# Supplementary Note: Interface Mutations in a Nanobody Directed at a TerB Family Protein

A helical glutamate is the most distinctive feature of this site: a single acidic side chain on the target that meets a cationic, an aromatic and a hydroxyl-bearing residue of the binder at once. The target is a TerB family tellurite resistance protein from an unclassified *Butyrivibrio*, and the sequence shown may be one domain of it. The binder is a nanobody of 120 residues. Both are numbered sequentially along the chain shown, not by an antibody scheme.

Target sequence: MFLHLLKENEKEAFIDLARLAAACNGSVSEEEEITIEQYCAEMGIPLPMSHAHTLEGVLACFQDSDIRSRKIVVFEIIGLIFADGDFDEKESQFIEMIANALGISIHQVQEMLELTGRYLHVLNDILCVIEDDQFE

Starting nanobody sequence: QVQLQESGGGLVQPGGSLRLSCAASGLSLEYAPMSWYRQAPGKERELVATTASSEGRTQYADSVKGRFTISRDNAKNTVSLQMNSLKPEDTAVYYCNLRRVTPYGLFDYWGQGTQVTVSS

A model of the two together, with the target as the first chain:
């Protein structure tokens, strides 16, 4: 949604972070793979080669990022791993770790979770309107 | 991670009834429209019924209107298809489908299917 607002030095690091987030519970879904490709399209970069990265190493790339970039990063990762309106234990721990490292409060994470649930409802209601009458 | 599991298929006489169920895991049905499709041997898969994500709006193929009822139970994360007044033409493998849209794509998930056979 907002990844095109990231600075050039933040864009590849975001993909590295997204890959770690997608894999945090053991496997990457096809939806997550497609989503990561679309992240690259939004940011105007080629898909980077997958490399072994530590979470700490990836987060160091954001150490000089402004608060807007840090909020965008956390918000977009929430959207990537969002499921039934709640996270499993590994996903919750991953979000808490990156939010803490990026200086994003637990209260702000909760706001981002609530907003994510709300906008997904709106998008899927819009899809229902678009697909109404497809039997006709 | 997203998995859909159909159940409730079987053999039934013309005029009989069956209730199909689809249990979802790895994604809440609250956020996604759900549909039932069917595929008879040698035919293309066809849309049978759909229900909206949260509004309870439903739509049906003309061939099943008045006989089939789709419903969802968000608390149990299931969708069901009540099939009444079954005809031999309803013989097919029935699949549940979950669609979701995000800012980055439209995604479809399918169950493995359950066989419904209407025969005397």
């Amino acid at each position: 949604m907002f990844l095109h607002l990231l600075k050039e030095n933040e864009k590849e690091a975001f993909i590295d972070l997204a890959r770690l987030a997608a894999a945090c519970n053991g496997s990457v879904s096809e939806e997550e793979e497609i989503t990561i490709e679309q992240y690259c399209a939004e940011m105007g970069i080629p898909l980077p080669m997958s490399h072994a990265h530590t979470l700490e190493g990836v987060l160091a790339c954001f150490q000089d990022s402004d608060i807007r970039s840090r909020k965008i990063v956390v918000f977009e990762i929430i959207g990537l791993i969002f499921a039934d309106g709640d996270f499993d234990e590994k996903e919750s721990q991953f979000i808490e770790m990156i939010a803490n490292a990026l200086g994003i409060s637990i209260h702000q994470v909760q706001e981002m979770l609530e907003l994510t649930g709300r906008y997904l409802h709106v998008l899927n209601d819009i899809l229902c309107v678009i697909e109404d009458d497809q039997f006709e | 991670q997203v998995q859909l599991q159909e159940s409730g298929g079987g053999l039934v006489q013309p005029g009989g009834s069956l209730r199909l169920s689809c249990a979802a895991s790895g994604l809440s049905l609250e956020y996604a429209p759900m549909s039932w499709y069917r595929q008879a041997p040698g035919k293309e898969r066809e849309l049978v019924a759909t229900t909206a994500s949260s509004e309870g709006r439903t739509q049906y193929a003309d061939s099943v209107k008045g006989r089939f009822t789709i419903s969802r139970d968000n608390a149990k994360n299931t969708v069901s298809l009540q099939m009444n007044s079954l005809k031999p033409e309803d013989t097919a493998v029935y699949y549940c489908n979950l669609r979701r849209v995000t800012p980055y794509g439209l995604f479809d998930y399918w169950g493995q299917g359950t066989q419904v056979t209407v025969s005397s």

The glutamate is the target's Glu31. In the starting model it forms a salt bridge with the binder's Arg100, packs against Phe107 and accepts a hydrogen bond from Tyr109. Nearby, the binder's Tyr104 lies among the target's Met1, Thr35, Gln38, Tyr39, Glu42 and Glu76. CDR1 and CDR2 cover the helix running from His121 to Asp132.

All structures and binding outcomes below are computed, not measured. Each mutant is compared with the template, the best design so far, which changes only where stated.

## 1. Mutant V101N

The mutation is in CDR3. The binder's Val101 packs on the target's Leu123, Asn124 and Leu127, and its backbone hydrogen-bonds to Asn124.

Predicted annotation for V101N: affinity-neutral. The template is unchanged. Asn101 keeps the backbone bond and the leucine contacts, and its side chain gains a hydrogen bond to the backbone of Leu123. Packing on Asn124 is lost, as is that of the binder's Thr102 on Leu120. The new polar contact may offset the lost packing.

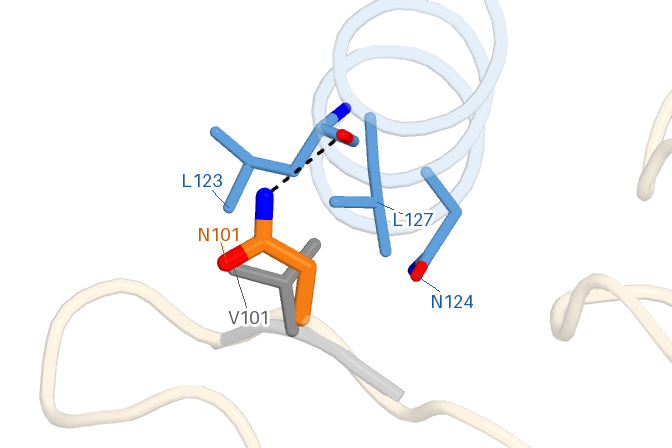
Close-up of V101N with the target's Leu123, Asn124 and Leu127 (old side chain gray, new one orange, target residues blue). Here and below, any dashes link polar atoms that lie close in one sampled model; the text follows the consensus of the predictions, so the two can differ.

## 2. Mutant Y104T, L106T, F107L

All three mutations are in CDR3. Tyr104 hydrogen-bonds to the backbone of the target's Met1 and to Glu42 and Glu76, and packs on Thr35, Gln38 and Tyr39. Leu106 packs on Leu127, and Phe107 on Glu31 and Ile34.

The mutant's engagement with the target likely fades, and by a large margin, so the template stays. The model places none of the three new side chains reliably. Threonine is smaller than tyrosine and has no ring, which may matter here, but the three changes cannot be separated.

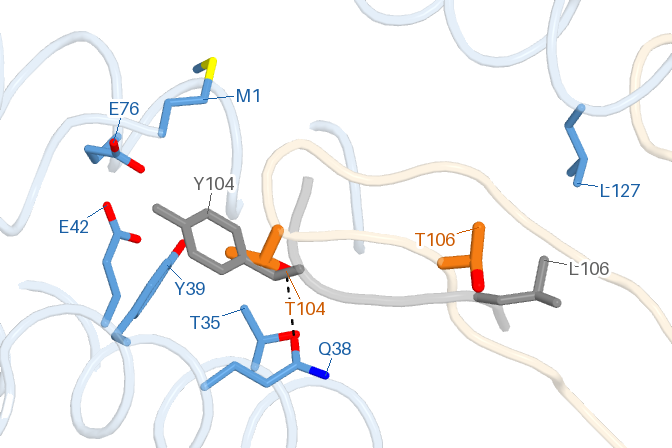
Close-up of Y104T and L106T with the target's Met1, Thr35, Gln38, Tyr39, Glu42, Glu76 and Leu127.

## 3. Mutant E30T, Y31S, Y104Q

Two mutations are in CDR1 and one in CDR3. Glu30 makes only slight contact with the target's His121. Tyr31 packs on Phe82, Asp84, Gly117 and His121, with a backbone hydrogen bond to Asn124. Tyr104 has the contacts described above.

Scoring suggests much poorer binding to the target, and the template is kept. No dependable placement emerges for the new residues. Two aromatic rings are removed together, a plausible cause, though neither loss is isolated.

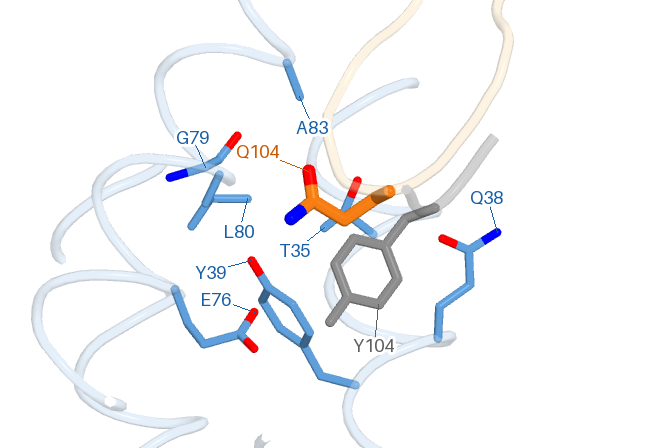
Close-up of Y104Q with the target's Thr35, Gln38, Tyr39, Glu76, Gly79, Leu80 and Ala83.

## 4. Mutant P33V

This is a single CDR1 mutation. Pro33 packs on the target's Asn124 and Cys128.

Per the model, binding after P33V moves upward relative to the template, and the mutation is carried forward. Val33 touches the same two residues, while the binder's Ser53 loses its hydrogen bond to Asp125. The listed contacts therefore do not explain the gain.

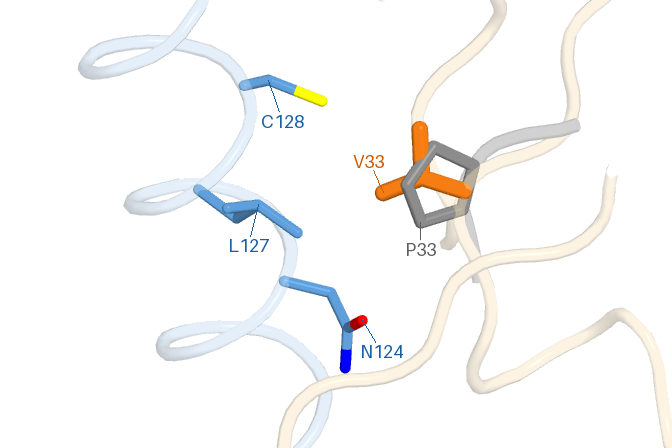
Close-up of P33V with the target's Asn124, Leu127 and Cys128.

## 5. Mutant V101A

Position 101 is revisited, now beside Val33. Val101 still packs on the target's Leu123, Asn124 and Leu127 and keeps its backbone bond to Asn124.

Predicted annotation for V101A: affinity-neutral. The template does not change. Ala101 retains the backbone bond and packing on Leu123 only. Tyr31's backbone bond to Asn124 and Val33's contact with Cys128 also disappear, but so does the proximity of the binder's Glu55 to Asp125. Relief of that like-charge pairing may balance the lost packing.

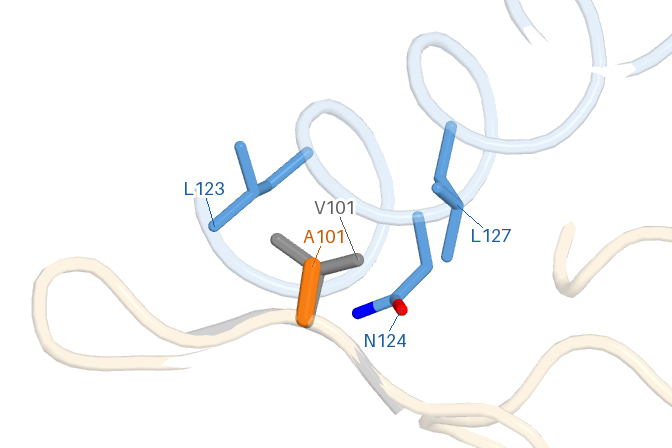
Close-up of V101A with the target's Leu123, Asn124 and Leu127.

## 6. Mutant T102K

Thr102, in CDR3, packs on the target's Leu120.

The T102K variant's engagement with the target likely fades, and the template is retained. Lys102 still packs on Leu120, but Tyr104 loses its hydrogen bond to Glu76, and Glu55 no longer sits near Asp125. The lysine's charge finds no acidic partner in the model, which may make its place beside a leucine costly.

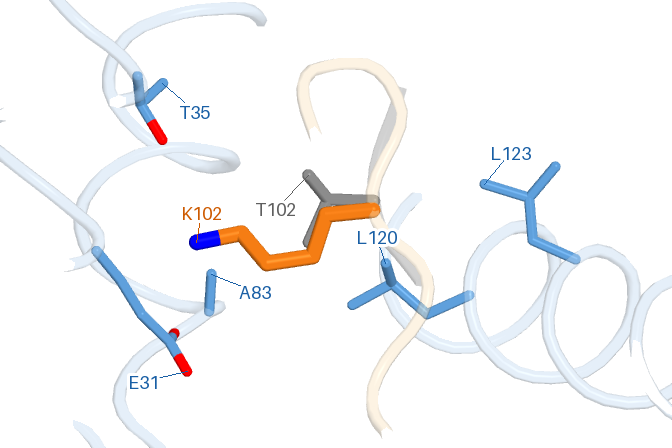
Close-up of T102K with the target's Glu31, Thr35, Ala83, Leu120 and Leu123.

## 7. Mutant F107Q

Phe107, in CDR3, packs on the target's Glu31 and Ile34.

Scoring F107Q suggests much poorer binding to the target, so the template stands. Gln107 instead hydrogen-bonds to the backbone of Ala83, and Tyr104 gains a backbone hydrogen bond to Gln38. Arg100 loses its salt bridge with Glu31, Glu30 its packing on His121, and Ala61 its packing on Phe135. The likely reason is the exchange of a large aromatic side chain for a polar one beside Ile34.

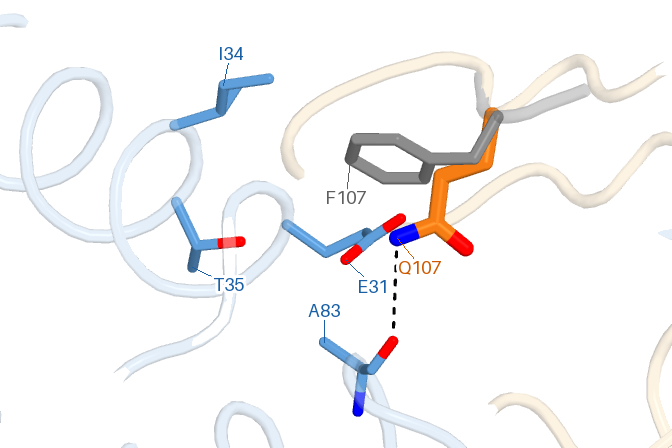
Close-up of F107Q with the target's Glu31, Ile34, Thr35 and Ala83.

## 8. Mutant G26M, Y104Q, L106T

One mutation is in CDR1 and two are in CDR3. Gly26 lies at the edge of the target's Asp84, Gly85 and Asp86. Tyr104 makes its usual hydrogen bonds and packing, now also against Glu42, and Leu106 packs on Leu127.

Per the model, binding moves sharply downward relative to the template, which is unchanged. Gln104 packs only on Thr35 and Tyr39, without Tyr104's hydrogen bonds. Met26 and Thr106 hold no steady contact, and Arg100 loses its salt bridge with Glu31. New packing by Leu47 on Gln134, Arg99 on Glu131 and Pro103 on Leu120 does not compensate. The lost ring may contribute, but the mutations remain confounded.

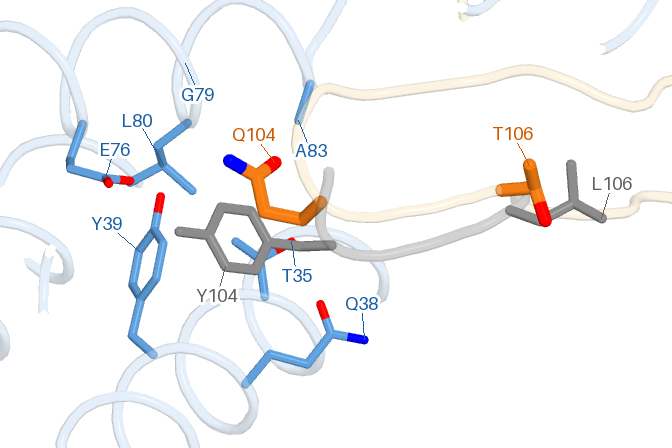
Close-up of Y104Q and L106T with the target's Thr35, Gln38, Tyr39, Glu76, Gly79, Leu80 and Ala83.

## 9. Mutant L29I, R100Q, V101A

Leu29, in CDR1, has no steady target contact. In CDR3, Arg100 forms a salt bridge with the target's Glu31, and Val101 packs on Leu123, Asn124 and Leu127 with a backbone bond to Asn124.

Predicted annotation for the triple mutant: affinity-enhancing. All three mutations enter the template. Ile29 still touches nothing steadily, Gln100 only grazes Phe82, Ala83 and Asn124, and Ala101 keeps Leu123 and the backbone bond. Glu30 loses its contacts with His121, and Glu55 its proximity to Asp125. Ser53 gains side-chain hydrogen bonds to His121, to that residue's backbone and to Asp125, which may offset the lost salt bridge. V101A alone is neutral on this same template, so the gain depends on L29I, R100Q or the combination.

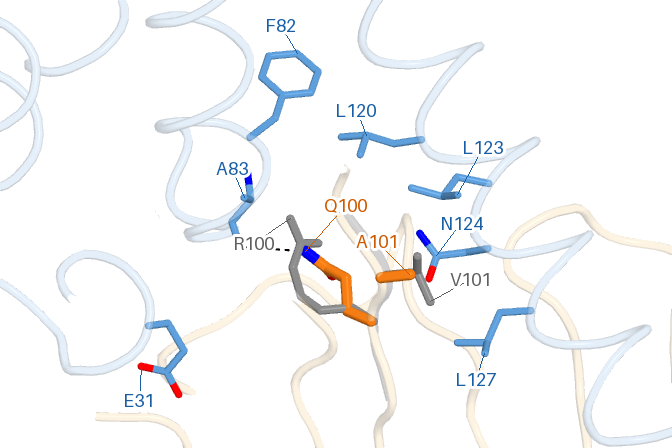
Close-up of V101A and R100Q with the target's Glu31, Phe82, Ala83, Leu120, Leu123, Asn124 and Leu127.

## 10. Mutant A52S

Ala52, in CDR2, packs on the target's Cys128.

The A52S variant's engagement with the target likely remains steady, and the template is kept. Ser52 still packs on Cys128, and the neighboring Ser53 adds a backbone hydrogen bond to His121. The two side chains are similarly small, consistent with the small effect.

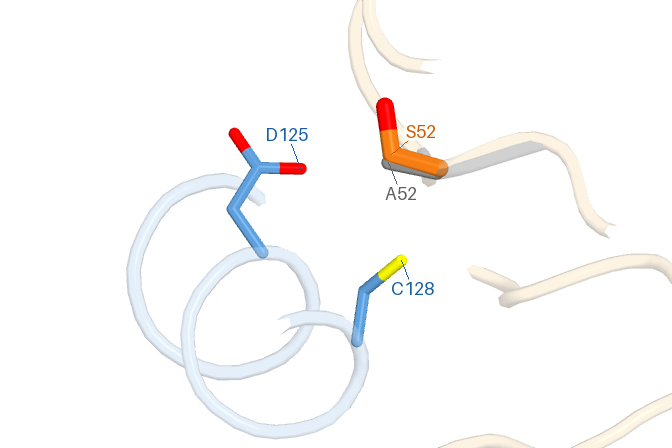
Close-up of A52S with the target's Asp125 and Cys128.

## 11. Mutant S54T

Ser54, in CDR2, hydrogen-bonds to the target's Asp125 through both backbone and side chain.

Scoring S54T suggests unchanged binding to the target, and the template stays. Thr54 makes both bonds again, as expected for a residue that preserves the hydroxyl group.

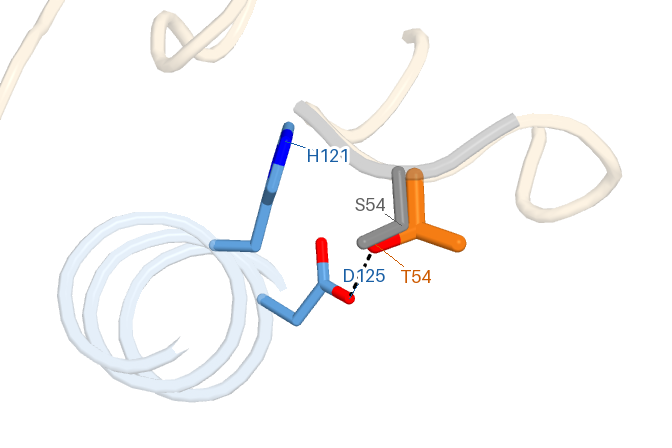
Close-up of S54T with the target's His121 and Asp125.

## 12. Mutant Y31D, S53R, F107L

The mutations fall in CDR1, CDR2 and CDR3. Tyr31 packs on the target's Phe82, Gly117, Leu120 and His121, with a backbone bond to Asn124. Ser53 hydrogen-bonds to His121 and Asp125, and Phe107 packs on Glu31 and Ile34.

Per the model, binding moves far downward relative to the template, which is unchanged. Asp31 makes only marginal contact with His121 and Asn124. Arg53 gains a salt bridge with Asp125, but Ser54 loses both of its bonds there. Leu107 keeps Phe107's contacts, while Val33 trades Asn124 for Leu127 and Gln59 bonds to the backbones of Glu131 and Asp133. Loss of the Tyr31 ring is a plausible contributor, not an isolated one.

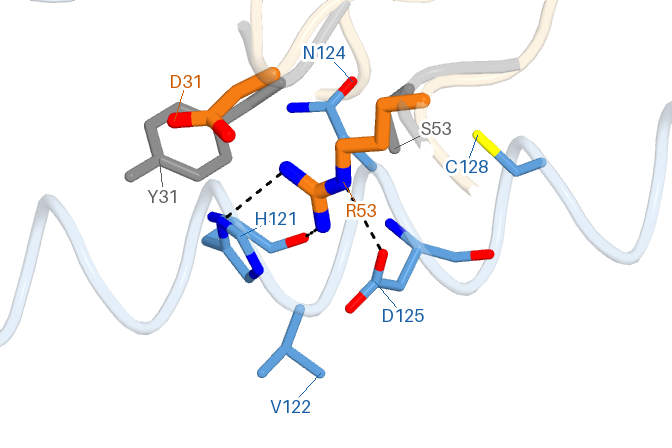
Close-up of S53R and Y31D, the old binder laid onto the new pose, with the target's His121, Val122, Asn124, Asp125 and Cys128.

## 13. Mutant D108E

Asp108, in CDR3, has no steady target contact.

Predicted annotation for D108E: affinity-neutral. The template does not change. Glu108 also makes no steady contact, though Ser53 loses its hydrogen bond to the His121 side chain. The substitution preserves charge at a position away from the target, which fits the result.

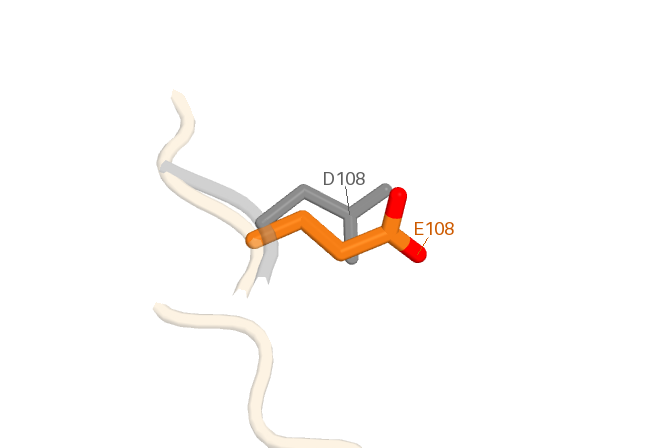
Close-up of D108E, with no target residue close enough to be drawn.

## 14. Mutant T50M, G105A, D108E

Thr50, in CDR2, makes slight contact with the target's Cys128. Gly105 and Asp108, in CDR3, have no steady contact.

The mutant's engagement with the target likely intensifies, and all three mutations join the template. Met50 packs on Cys128, Glu131 and Phe135, and Ala105 brushes Ile34. Glu30 now packs on His121 and Val33 on Leu127, while Ser53 again loses its bond to the His121 side chain. Methionine's larger nonpolar surface may help. D108E alone is neutral on the same template, but T50M and G105A are not separated.

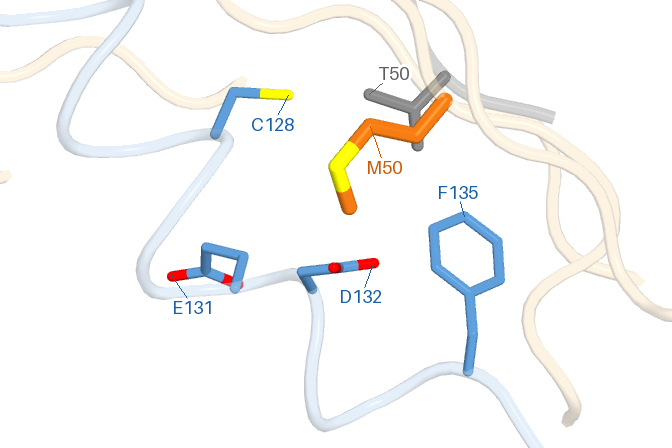
Close-up of T50M with the target's Cys128, Glu131, Asp132 and Phe135.

## 15. Mutant E30R, Q59K, Y104D

Glu30, in CDR1, packs on the target's His121. Gln59, in CDR2, packs on Asp132 and Phe135. Tyr104 retains its hydrogen bonds to Glu42, Glu76 and the Met1 backbone, and its packing.

Scoring suggests poorer binding to the target, and the template is retained. Arg30 and Lys59 gain salt bridges with Asp86 and Asp132. Leu27 and Ser28 pack on Asp84 and Gly85, and Ser53 exchanges its Asp125 bond for one to His121. Asp104 still packs on Thr35, Gln38 and Tyr39, but loses the hydrogen bonds and lies near Glu42. That like-charge pairing may outweigh the new salt bridges.

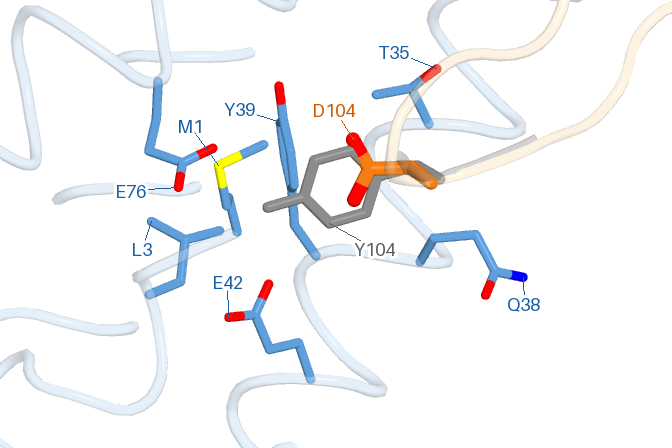
Close-up of Y104D with the target's Met1, Leu3, Thr35, Gln38, Tyr39, Glu42 and Glu76.

## 16. Mutant Q100K, Y104V, Y109D

All three mutations are in CDR3. Gln100 grazes the target's Phe82, Ala83 and Asn124. Tyr104 has the contacts just described, and Tyr109 hydrogen-bonds to and packs on Glu31.

Per the model, binding moves far downward relative to the template, which is unchanged. Lys100 hydrogen-bonds to the backbone of Ala83. Val104 keeps the packing on Thr35, Gln38 and Tyr39 but none of the hydrogen bonds, and Asp109 sits near Glu31 with the same charge. Lost polar contacts and added repulsion are both plausible causes, not separable here.

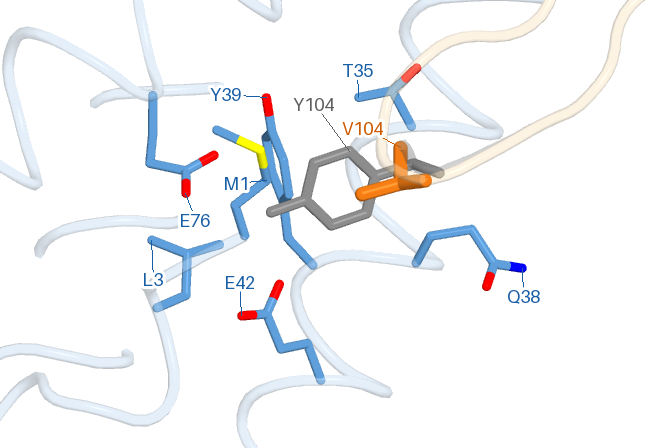
Close-up of Y104V with the target's Met1, Leu3, Thr35, Gln38, Tyr39, Glu42 and Glu76.

## The best design and what the target favors

The best design is the template from mutant 14, carrying L29I, P33V, T50M, R100Q, V101A, G105A and D108E. It is predicted to bind far better than the starting nanobody, with a confidently modelled interface.

Best nanobody sequence: QVQLQESGGGLVQPGGSLRLSCAASGLSIEYAVMSWYRQAPGKERELVAMTASSEGRTQYADSVKGRFTISRDNAKNTVSLQMNSLKPEDTAVYYCNLRQATPYALFEYWGQGTQVTVSS

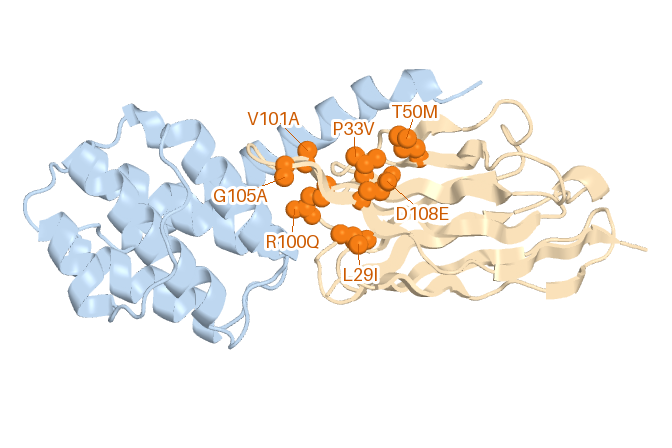
The whole final complex, target pale blue and binder pale orange, with side chains that differ from the start as orange spheres.

The predictions favor a binder that combines aromatic residues in CDR1 and CDR3 with small hydroxyl-bearing residues in CDR2. Position 104 seems to need tyrosine, which both packs and hydrogen-bonds near Glu42 and Glu76. Threonine, glutamine, aspartate and valine all appear there in weaker mutants, though always alongside other changes. Position 107 favors phenylalanine beside Ile34: glutamine alone is strongly unfavorable, while leucine is tested only in combinations. Tyr31 also appears worth keeping, with the same caution about combined mutations.

Along the helix from His121 to Phe135, valine at 33 is the one isolated gain, and methionine at 50 is a promising nonpolar contact that remains untested alone. Serine or threonine at 54 satisfies Asp125 equally well. Position 101 tolerates valine, asparagine or alanine, perhaps because the backbone bond to Asn124 survives in each.

The site is rich in acids, yet added positive charge is no reliable remedy. Lysine at 102 is unfavorable by itself, and new salt bridges from positions 30, 53 and 59 occur in mutants that weaken overall. The salt bridge from Arg100 to Glu31 also appears dispensable in the context of mutant 9. The predictions advise against acidic side chains facing Glu31 or Glu42, and against giving up the aromatic contacts of CDR3 for small or purely polar replacements.